# Reading an antibody's interface with a bacterial PH domain-containing protein

The starting design is an antibody Fv that has no reliably predicted seat on its target, a bacterial PH domain-containing protein. All structures and binding effects here come from computation, not measurement.

Target sequence: MAIFTRAEKQTHIDTWKAALLAVASGAEFTIGTRRLRRADLPDIQNHLDWLDALPTKEDEAAGRGSPQFHELIPRRSS

Starting design: VH: QITLKESGPTLVKPTQTLTLTCTFSGFSPTDDDGWLSWIRQPPGKALEWLALIYYNDNKYNNPSLKSRLTVTKDTSKNQVVLTMTNMDPVDTATYYCARVDGNRILDYWGQGTLVTVSS VL: DIQMTQSPSSLSTSVGDRVTITCRASQGIDDYLAWYQQKPGKAPKLLIYEASKLHSGVASRFSGSGSGTDFTFTISSLQPEDVATYFCQQHESRPFTFGQGTKLEIK

The two are predicted to dock like this:
């Protein structure tokens, strides 16, 4: 069962992208109680990849099993 | 209150597969990502980091043991499972699970479980 | 892998004494170093993270300092309950690695 609406998912993506930019420049970024730093760069990227792949509640309501990806992904055609 | 508890067999024969379960409570993916790590300590020796799993299911194994380790999670049961194949007497150790916080440190540990590997 | 080397391996001293333990990393780890206390038969307990920051609930007699490759852990006035093994851990990069530990005893 999907855990985010499309709007909620986008908010999370935006927040973690901000963390990525801040941390890549050497700044600390806080999400809730978590302090993210340069050593966390790989983990931030992995989290963004995970968020991007999550289906939304709108996707499930429409009968889709996966969200549309933001990147071009080849689909099988028959 | 954050708690972690390891469970599984305490005696394993050489070549067998070890399966340990960490059951945790007091944190969730929404306020703590449910990041967990496995660590072991042979009697009288240094701690060795084994593996890490994030709530987003990304996993990292110690390269020295990579093909022997599998970590999975069951978020509905608040459990993380470590599987370690081809056990050997040198793998005798106390095995711990621990929470990894956002600063990449092990801030809460289970009490540990001693696993003895012998014929 | 980043090797962590502690000194001394063991230490015996008196209540009220200042205790100093050092940890050296085989390459620079900035301030990504933690200190743990482990009593016999117990799980480790986090004391210090980011080289010098006290974890919640830890007594103020414990402190840490250092950056780069050389780190120091200090107990300002040893108490009877501080008998334990102490070890450092680098949390800069995977695999995370630990010092071999320093066993602290009271004379």
């Amino acid at each position: 069962m999907a855990i985010f609406t499309r709007a909620e998912k986008q908010t999370h993506i935006d927040t973690w992208k901000a963390a990525l930019l801040a941390v890549a420049s050497g700044a600390e970024f806080t999400i809730g109680t978590r302090r993210l730093r340069r050593a966390d760069l790989p983990d931030i990227q992995n989290h963004l990849d995970w968020l991007d792949a999550l289906p939304t509640k709108e996707d499930e309501a429409a009968g889709r099993g996966s969200p549309q990806f933001h990147e071009l992904i080849p689909r099988r055609s028959s | 209150q954050i708690t972690l508890k390891e469970s599984g067999p305490t005696l394993v024969k050489p070549t067998q597969t070890l399966t340990l379960t960490c059951t945790f409570s007091g944190f969730s993916p929404t306020d703590d990502d449910g990041w967990l790590s496995w660590i072991r300590q042979p009697p009288g020796k240094a701690l060795e980091w084994l593996a890490l799993i994030y709530y987003n299911d990304n996993k990292y194994n110690n390269p020295s043991l990579k093909s022997r380790l599998t970590v999975t999670k069951d978020t509905s049961k608040n459990q993380v499972v470590l599987t370690m194949t081809n056990m050997d007497p040198v793998d005798t150790a106390t095995y711990y699970c621990a929470r990894v916080d956002g600063n990449r440190i092990l801030d809460y540990w289970g009490q540990g479980t001693l696993v003895t590997v012998s014929s | 892998d980043i090797q962590m080397t502690q000194s001394p391996s063991s230490l015996s001293t008196s209540v009220g004494d200042r205790v100093t333990i050092t940890c050296r990393a085989s390459q620079g780890i900035d301030d990504y170093l933690a200190w743990y206390q482990q009593k016999p038969g117990k799980a480790p307990k986090l004391l210090i993270y980011e080289a010098s920051k006290l974890h919640s609930g830890v007594a103020s007699r414990f402190s840490g300092s250092g950056s780069g490759t050389d780190f120091t852990f200090t107990i300002s006035s040893l108490q009877p309950e501080d008998v334990a093994t102490y070890f450092c851990q680098q949390h800069e990069s995977r695999p995370f690695t630990f010092g071999q530990g320093t066993k602290l005893e009271i004379k």

Antibody residues are marked heavy or light, and all others belong to the target. Numbering runs sequentially along each chain, not by an antibody scheme. Each mutant is made from, and compared with, the best design so far, called the reference.

## Heavy CDR-H3 and CDR-H1

Heavy G102, in CDR-H3, has no contacts that can be assigned. What would you expect heavy G102->D to do to binding strength?

Result: Probably weaken it. The modelled antibody still has no settled position, so contacts cannot explain the decline.

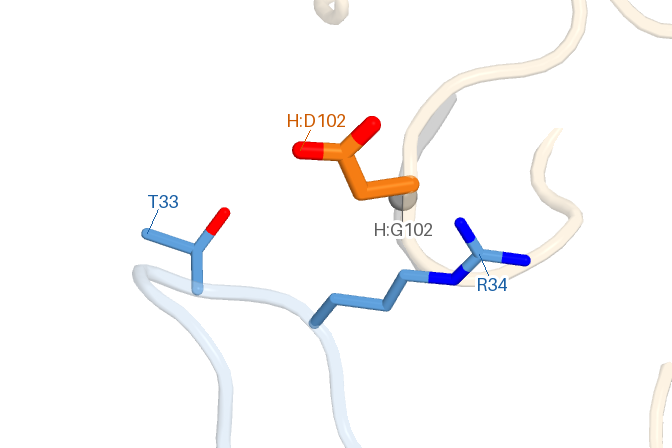
Heavy G102->D near target T33 and R34, with the old side chain gray, the new one orange and target residues blue. The close-ups each come from a single predicted structure, whose polar contacts are dashed; the text counts only contacts that most of the models share.

Heavy D32, in CDR-H1, likewise has no defined partner. Is predicted binding worse or better with heavy D32->P?

Result: Far better, and this mutant becomes the reference. The antibody now takes a definite position, with heavy P32 against H47 and W50 on a target helix. Proline's nonpolar ring probably suits these aromatic side chains better than a carboxylate does, and it may also stiffen the loop.

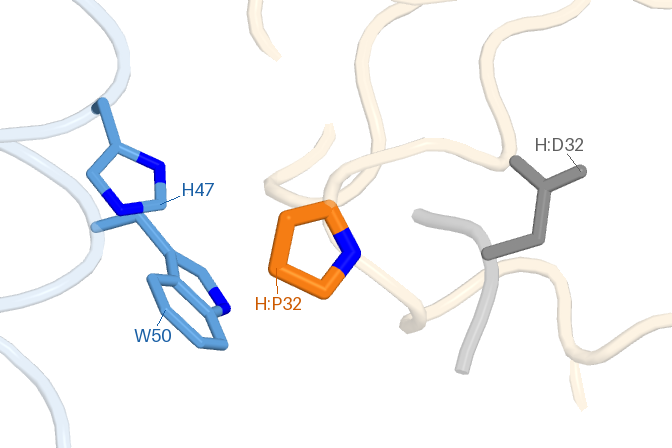
Heavy D32->P with target H47 and W50.

## Light CDR-L3 and CDR-L1

Light R94, in CDR-L3, forms a salt bridge with target D43. Would light R94->Y count as an affinity-maturing change?

Result: No, it erodes predicted affinity. The tyrosine hydrogen-bonds to D43, but a neutral hydroxyl is probably a poor exchange for a complementary charge.

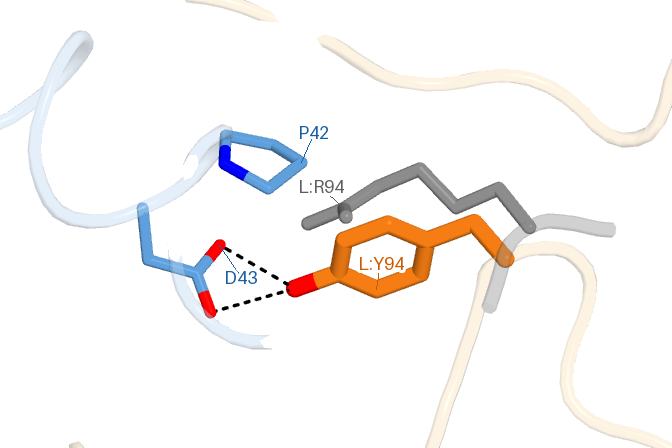
Light R94->Y with target P42 and D43.

Light Y32, in CDR-L1, hydrogen-bonds to target R37 and D40 and rests against R37 and A39. What is the predicted binding consequence of light Y32->W?

Result: None. The tryptophan lies against R35 and R37, and the antibody shifts. Heavy N103 gains contact with R34 and hydrogen bonds to the backbone of T33 and R35, while heavy W35 leaves D43 and heavy Y54 and N56 lose contacts with N46. The gains and losses seem to cancel, and the reference stays.

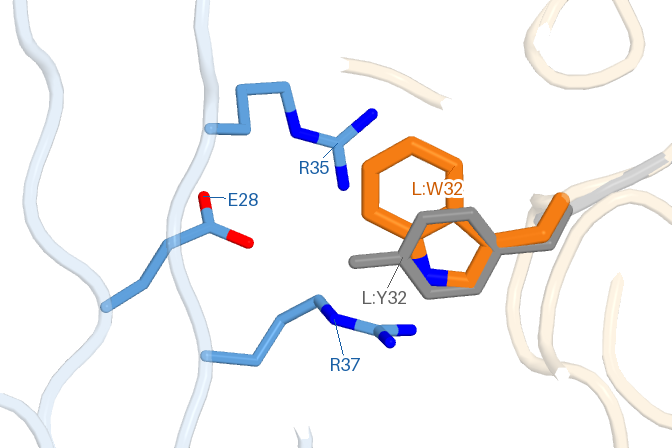
Light Y32->W with target E28, R35 and R37.

Light D30, in the same loop, only grazes target R37. Would light D30->K make a stronger or a weaker candidate?

Result: Much weaker, by prediction, and the complex loses its defined arrangement. A likely cause is repulsion between lysine and the arginine-rich stretch of target R34, R35 and R37, since charges act beyond direct contact.

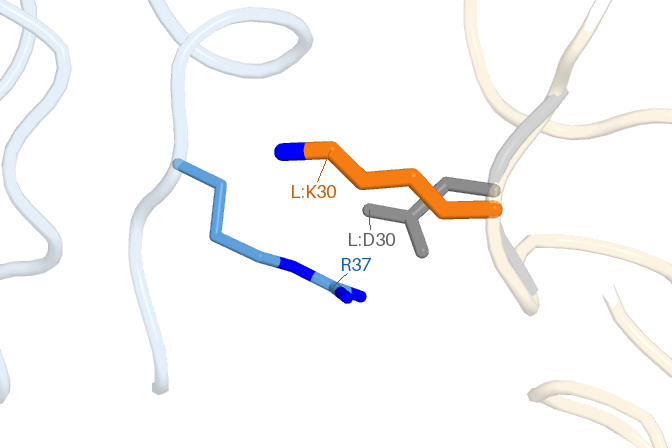
Light D30->K with target R37.

## Around heavy CDR-H2

Heavy Y54, in CDR-H2, hydrogen-bonds to target D43 and leans on D43 and N46, while light R94 pairs with D43's charge. Does binding drop with heavy Y54->A and light R94->P together?

Result: Yes, predicted binding drops steeply, and no dependable placement remains. Stripping both partners from D43 may be responsible, as may a proline distorting CDR-L3. The two substitutions cannot be judged separately.

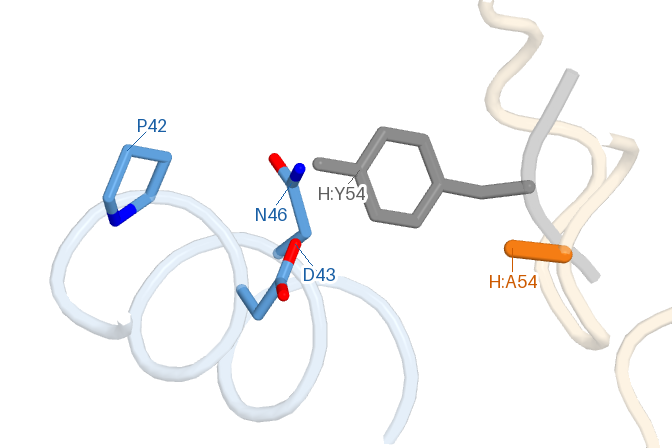
Heavy Y54->A with target P42, D43 and N46.

Heavy N58, also in CDR-H2, hydrogen-bonds to target N46. What, if anything, would you expect heavy N58->Y to do to binding?

Result: Probably weaken it. The modelled tyrosine touches N46 and D49 and hydrogen-bonds to D49, but the bond to N46 is gone. Heavy Y54 also loses its packing against D43, and heavy R104 against D40, so the larger ring may unseat other parts of the interface.

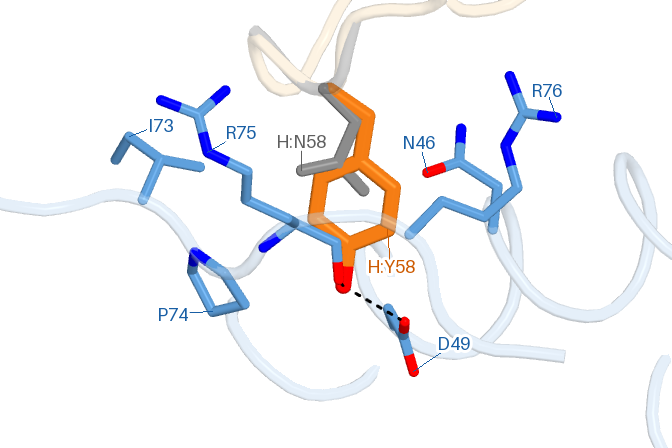
Heavy N58->Y with target N46, D49 and the stretch from I73 to R76.

Heavy Y60, further along CDR-H2, makes no lasting contact with the target. Is binding worse or better with heavy Y60->R?

Result: Better, as computed, and this mutant is the new reference. The arginine finds no steady partner either, and heavy Y54 loses its packing against D43. The contacts do not explain the gain.

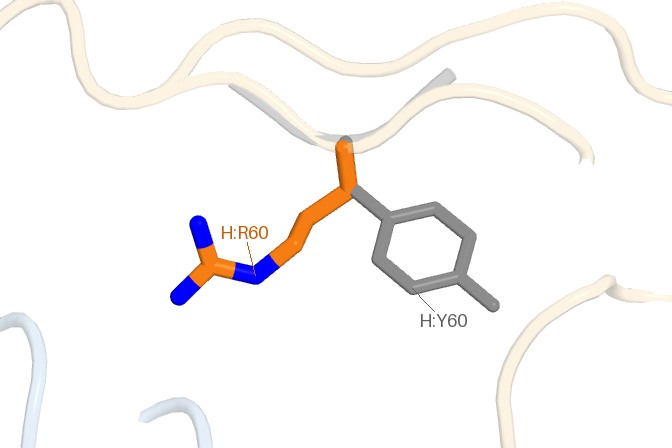
Heavy Y60->R, with no target residue near enough to draw.

Heavy N58 still hydrogen-bonds to target N46, and light D31, in CDR-L1, forms salt bridges with R35 and R37. Would heavy N58->P with light D31->S mature affinity?

Result: No, predicted affinity erodes severely, and the antibody's position becomes uncertain. Serine cannot form the salt bridges, and proline lacks asparagine's hydrogen-bonding side chain. Either loss, or both, could be responsible.

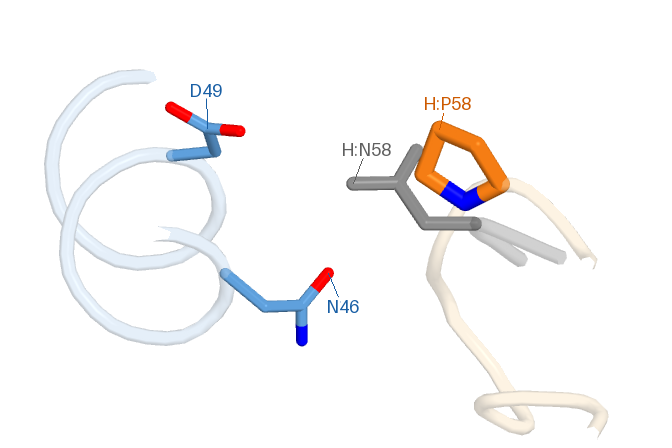
Heavy N58->P with target N46 and D49.

## Heavy CDR-H3 and the light-chain loops

Heavy G102 now makes a backbone hydrogen bond to target R34, and light D31 pairs with R35 and R37. What verdict describes the predicted effect of heavy G102->D with light D31->E?

Result: Decline. It is a large one, leaving no clear binding arrangement. Aspartate at heavy 102 is also unfavorable in the starting design, and the longer glutamate may fit the arginines poorly despite keeping the charge. Their shares of the loss are unknown.

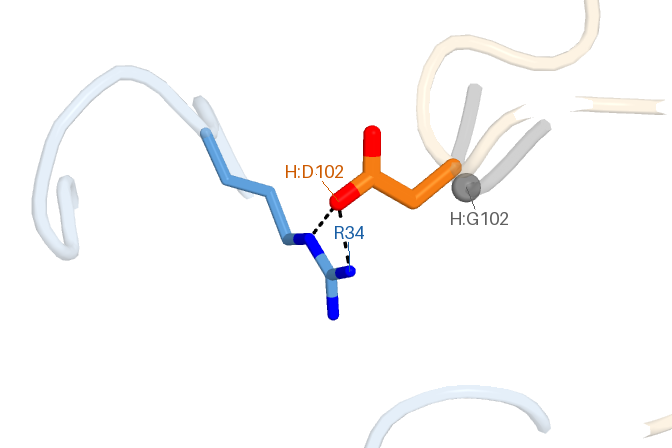
Heavy G102->D with target R34.

The reference retains heavy G102's backbone bond to target R34 and light R94's salt bridge to D43. Would heavy G102->W with light R94->Y be a stronger or a weaker candidate?

Result: Stronger, the prediction suggests, and both substitutions enter the reference. Heavy W102 nestles among W16, R34, L36, D43, I44 and H47, while light Y94 touches and hydrogen-bonds to D43. Heavy D33 gains a salt bridge with R34, heavy Y55 settles against H47, and light E92 eases away from A39.

Filling this partly hydrophobic patch with tryptophan plausibly drives the gain, since light R94->Y alone is unfavorable in an earlier reference. However, no mutant isolates heavy G102->W.

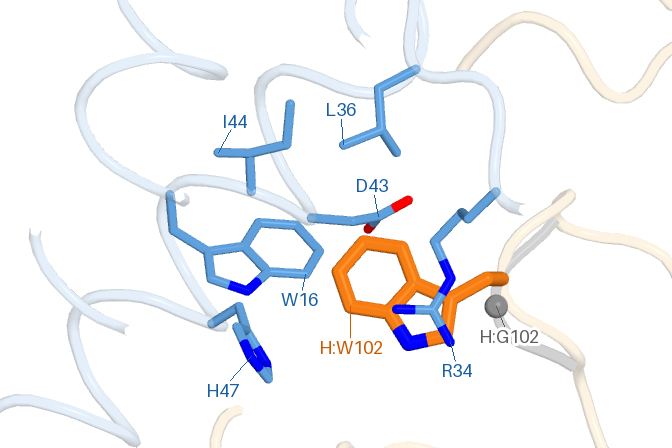
Heavy G102->W with target W16, R34, L36, D43, I44 and H47.

Light E92, in CDR-L3, now just brushes target A39. Does binding drop with light E92->N?

Result: No, predicted binding holds steady, and the reference stays. Asparagine makes the same faint contact, suggesting that the negative charge contributes little here.

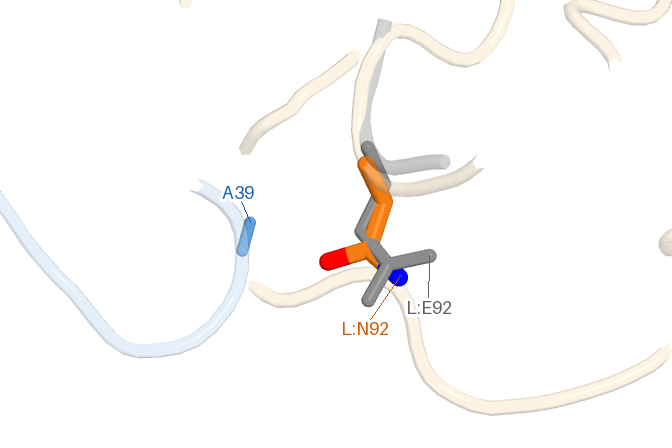
Light E92->N with target A39.

Light Y32 hydrogen-bonds to target R37 and lies against R37 and A39. What would you expect light Y32->F to do to binding strength?

Result: Probably nothing, so tyrosine is retained. The modelled phenylalanine loses the hydrogen bond but still covers R37 and A39. Together with the tryptophan mutant, this suggests that an aromatic ring suffices.

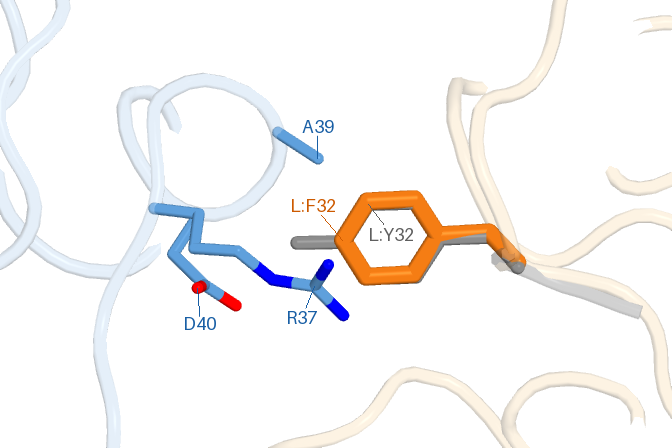
Light Y32->F with target R37, A39 and D40.

## Along the target's helical face

Heavy Y54 hydrogen-bonds to target D43 and, in this reference, rests on both D43 and N46. Is binding worse or better with heavy Y54->F?

Result: Neither; predicted binding is about unchanged, and the substitution is not kept. Phenylalanine retains only the N46 contact. The hydroxyl may be dispensable because D43 has other partners, including heavy R104 and light Y94.

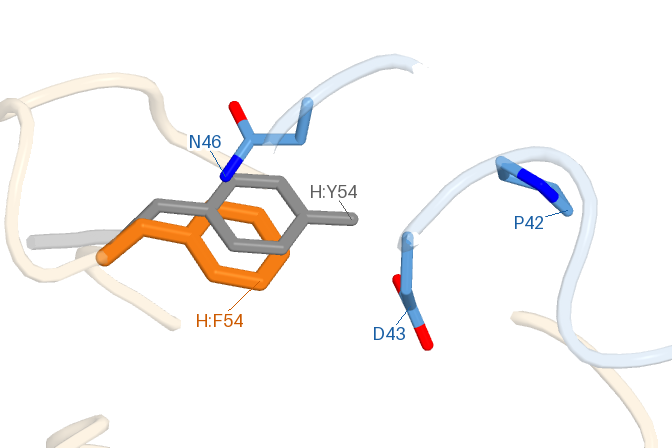
Heavy Y54->F with target P42, D43 and N46.

Heavy W35, in CDR-H1, sits against target D43. Would heavy W35->N be an affinity-maturing change?

Result: No, it greatly erodes predicted affinity. Asparagine makes no stable target contact, and packing is lost between heavy Y55 and H47 and between light Y94 and D43. Light E92 closes on A39 and light K53 moves away from the like-charged R35, but neither compensates. These scattered changes suggest that the tryptophan supports the shape of the surrounding binding site.

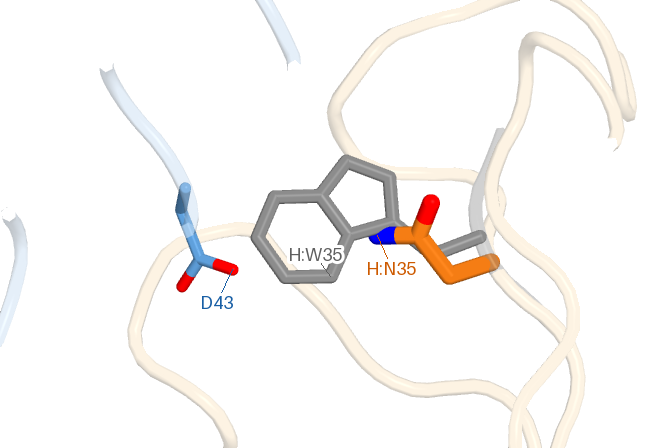
Heavy W35->N with target D43.

Heavy Y55, in CDR-H2, hydrogen-bonds to target H47 and presses against H47 and W50. Would heavy Y55->T give a stronger or a weaker candidate?

Result: Weaker, it seems from the prediction. Threonine loses H47 and scarcely reaches W50, so it is probably too short to cover this aromatic patch. Light K53 again moves away from R35 without rescuing the mutant.

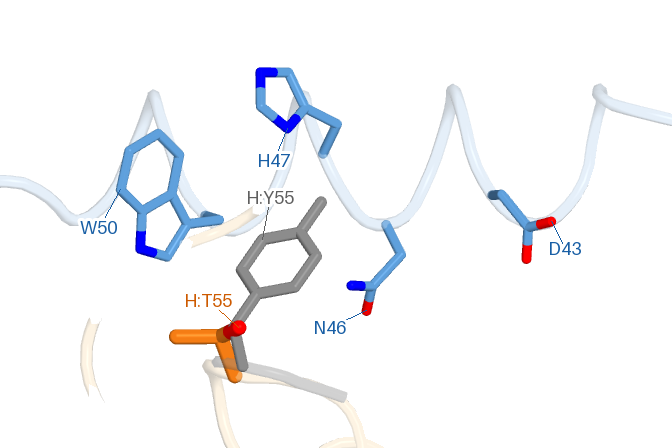
Heavy Y55->T with target D43, N46, H47 and W50.

Next door, heavy N56 hydrogen-bonds to target N46 and touches W50. Does binding drop with heavy N56->S?

Result: No, computed binding holds steady, and the reference stands. Serine keeps both interactions, so a small polar side chain appears sufficient. New hydrogen bonds from heavy Y55 to N46 and from heavy N58 to D49 bring no clear benefit.

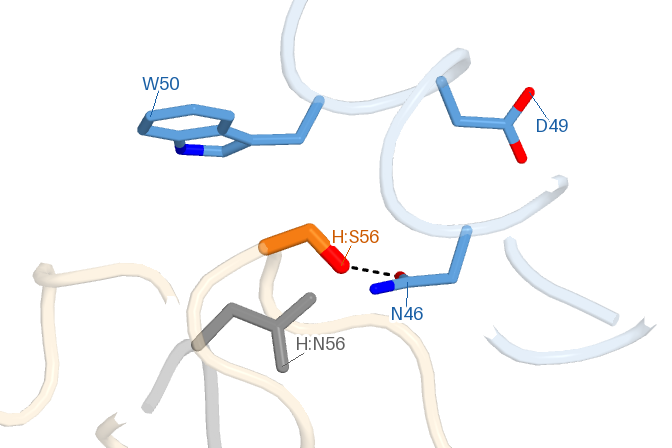
Heavy N56->S with target N46, D49 and W50.

Light E92 has only its glancing contact with target A39. What is the predicted consequence of light E92->V?

Result: None. Valine also just skims A39 and is not kept. Acidic, polar and nonpolar side chains fare alike here, probably because the position is peripheral.

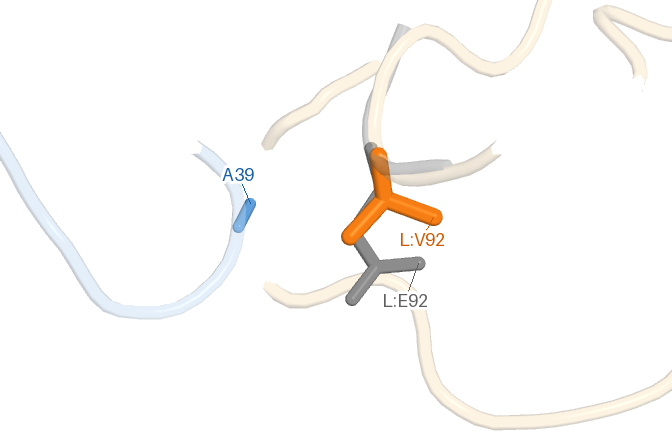
Light E92->V with target A39.

## The whole interface

The best design carries heavy D32->P, heavy Y60->R, heavy G102->W and light R94->Y. It is predicted to bind far better than the start, with a confidently modelled interface.

Final design: VH: QITLKESGPTLVKPTQTLTLTCTFSGFSPTDPDGWLSWIRQPPGKALEWLALIYYNDNKRNNPSLKSRLTVTKDTSKNQVVLTMTNMDPVDTATYYCARVDWNRILDYWGQGTLVTVSS VL: DIQMTQSPSSLSTSVGDRVTITCRASQGIDDYLAWYQQKPGKAPKLLIYEASKLHSGVASRFSGSGSGTDFTFTISSLQPEDVATYFCQQHESYPFTFGQGTKLEIK

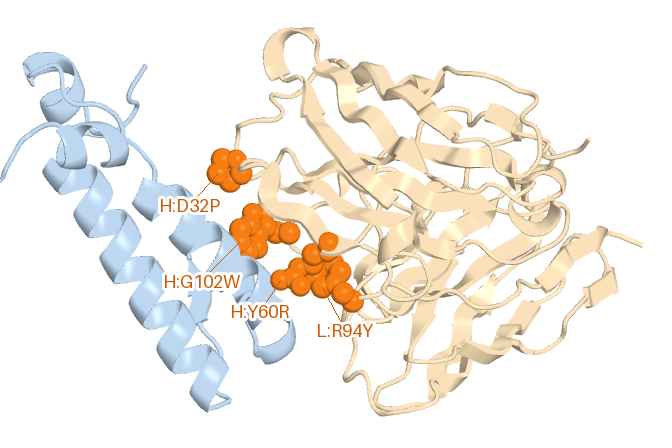
The final complex, with the target pale blue, the antibody pale orange and side chains that differ from the start as orange spheres.

What does this target want from a binder? The predictions favor rings against its nonpolar surfaces: proline at heavy 32 and tyrosine at heavy 55 over target H47 and W50, and probably tryptophan at heavy 102 against W16, L36 and I44. They also favor keeping the bulky heavy W35 beside D43.

Around these, they favor complementary charge and hydrogen bonding. Light D31 and heavy D33 pair with the target's arginines, with light D30 nearby. Heavy R104 pairs with D40 and D43, though no mutant tests it. Small polar residues at heavy 56 and 58 suit N46, and arginine at heavy 60 helps for reasons the contacts do not reveal. Light 94 partners D43, with tyrosine coming out ahead of arginine only when introduced alongside heavy W102.

Light 92 tolerates varied chemistry, and the aromatic rings at light 32 and heavy 54 can each do without a hydroxyl. The predictions disfavor lysine at light 30, aspartate at heavy 102, a bulky ring at heavy 58 and small replacements at heavy 35 or 55. They also disfavor the paired substitutions that put proline at heavy 58 or light 94 while removing another polar contact.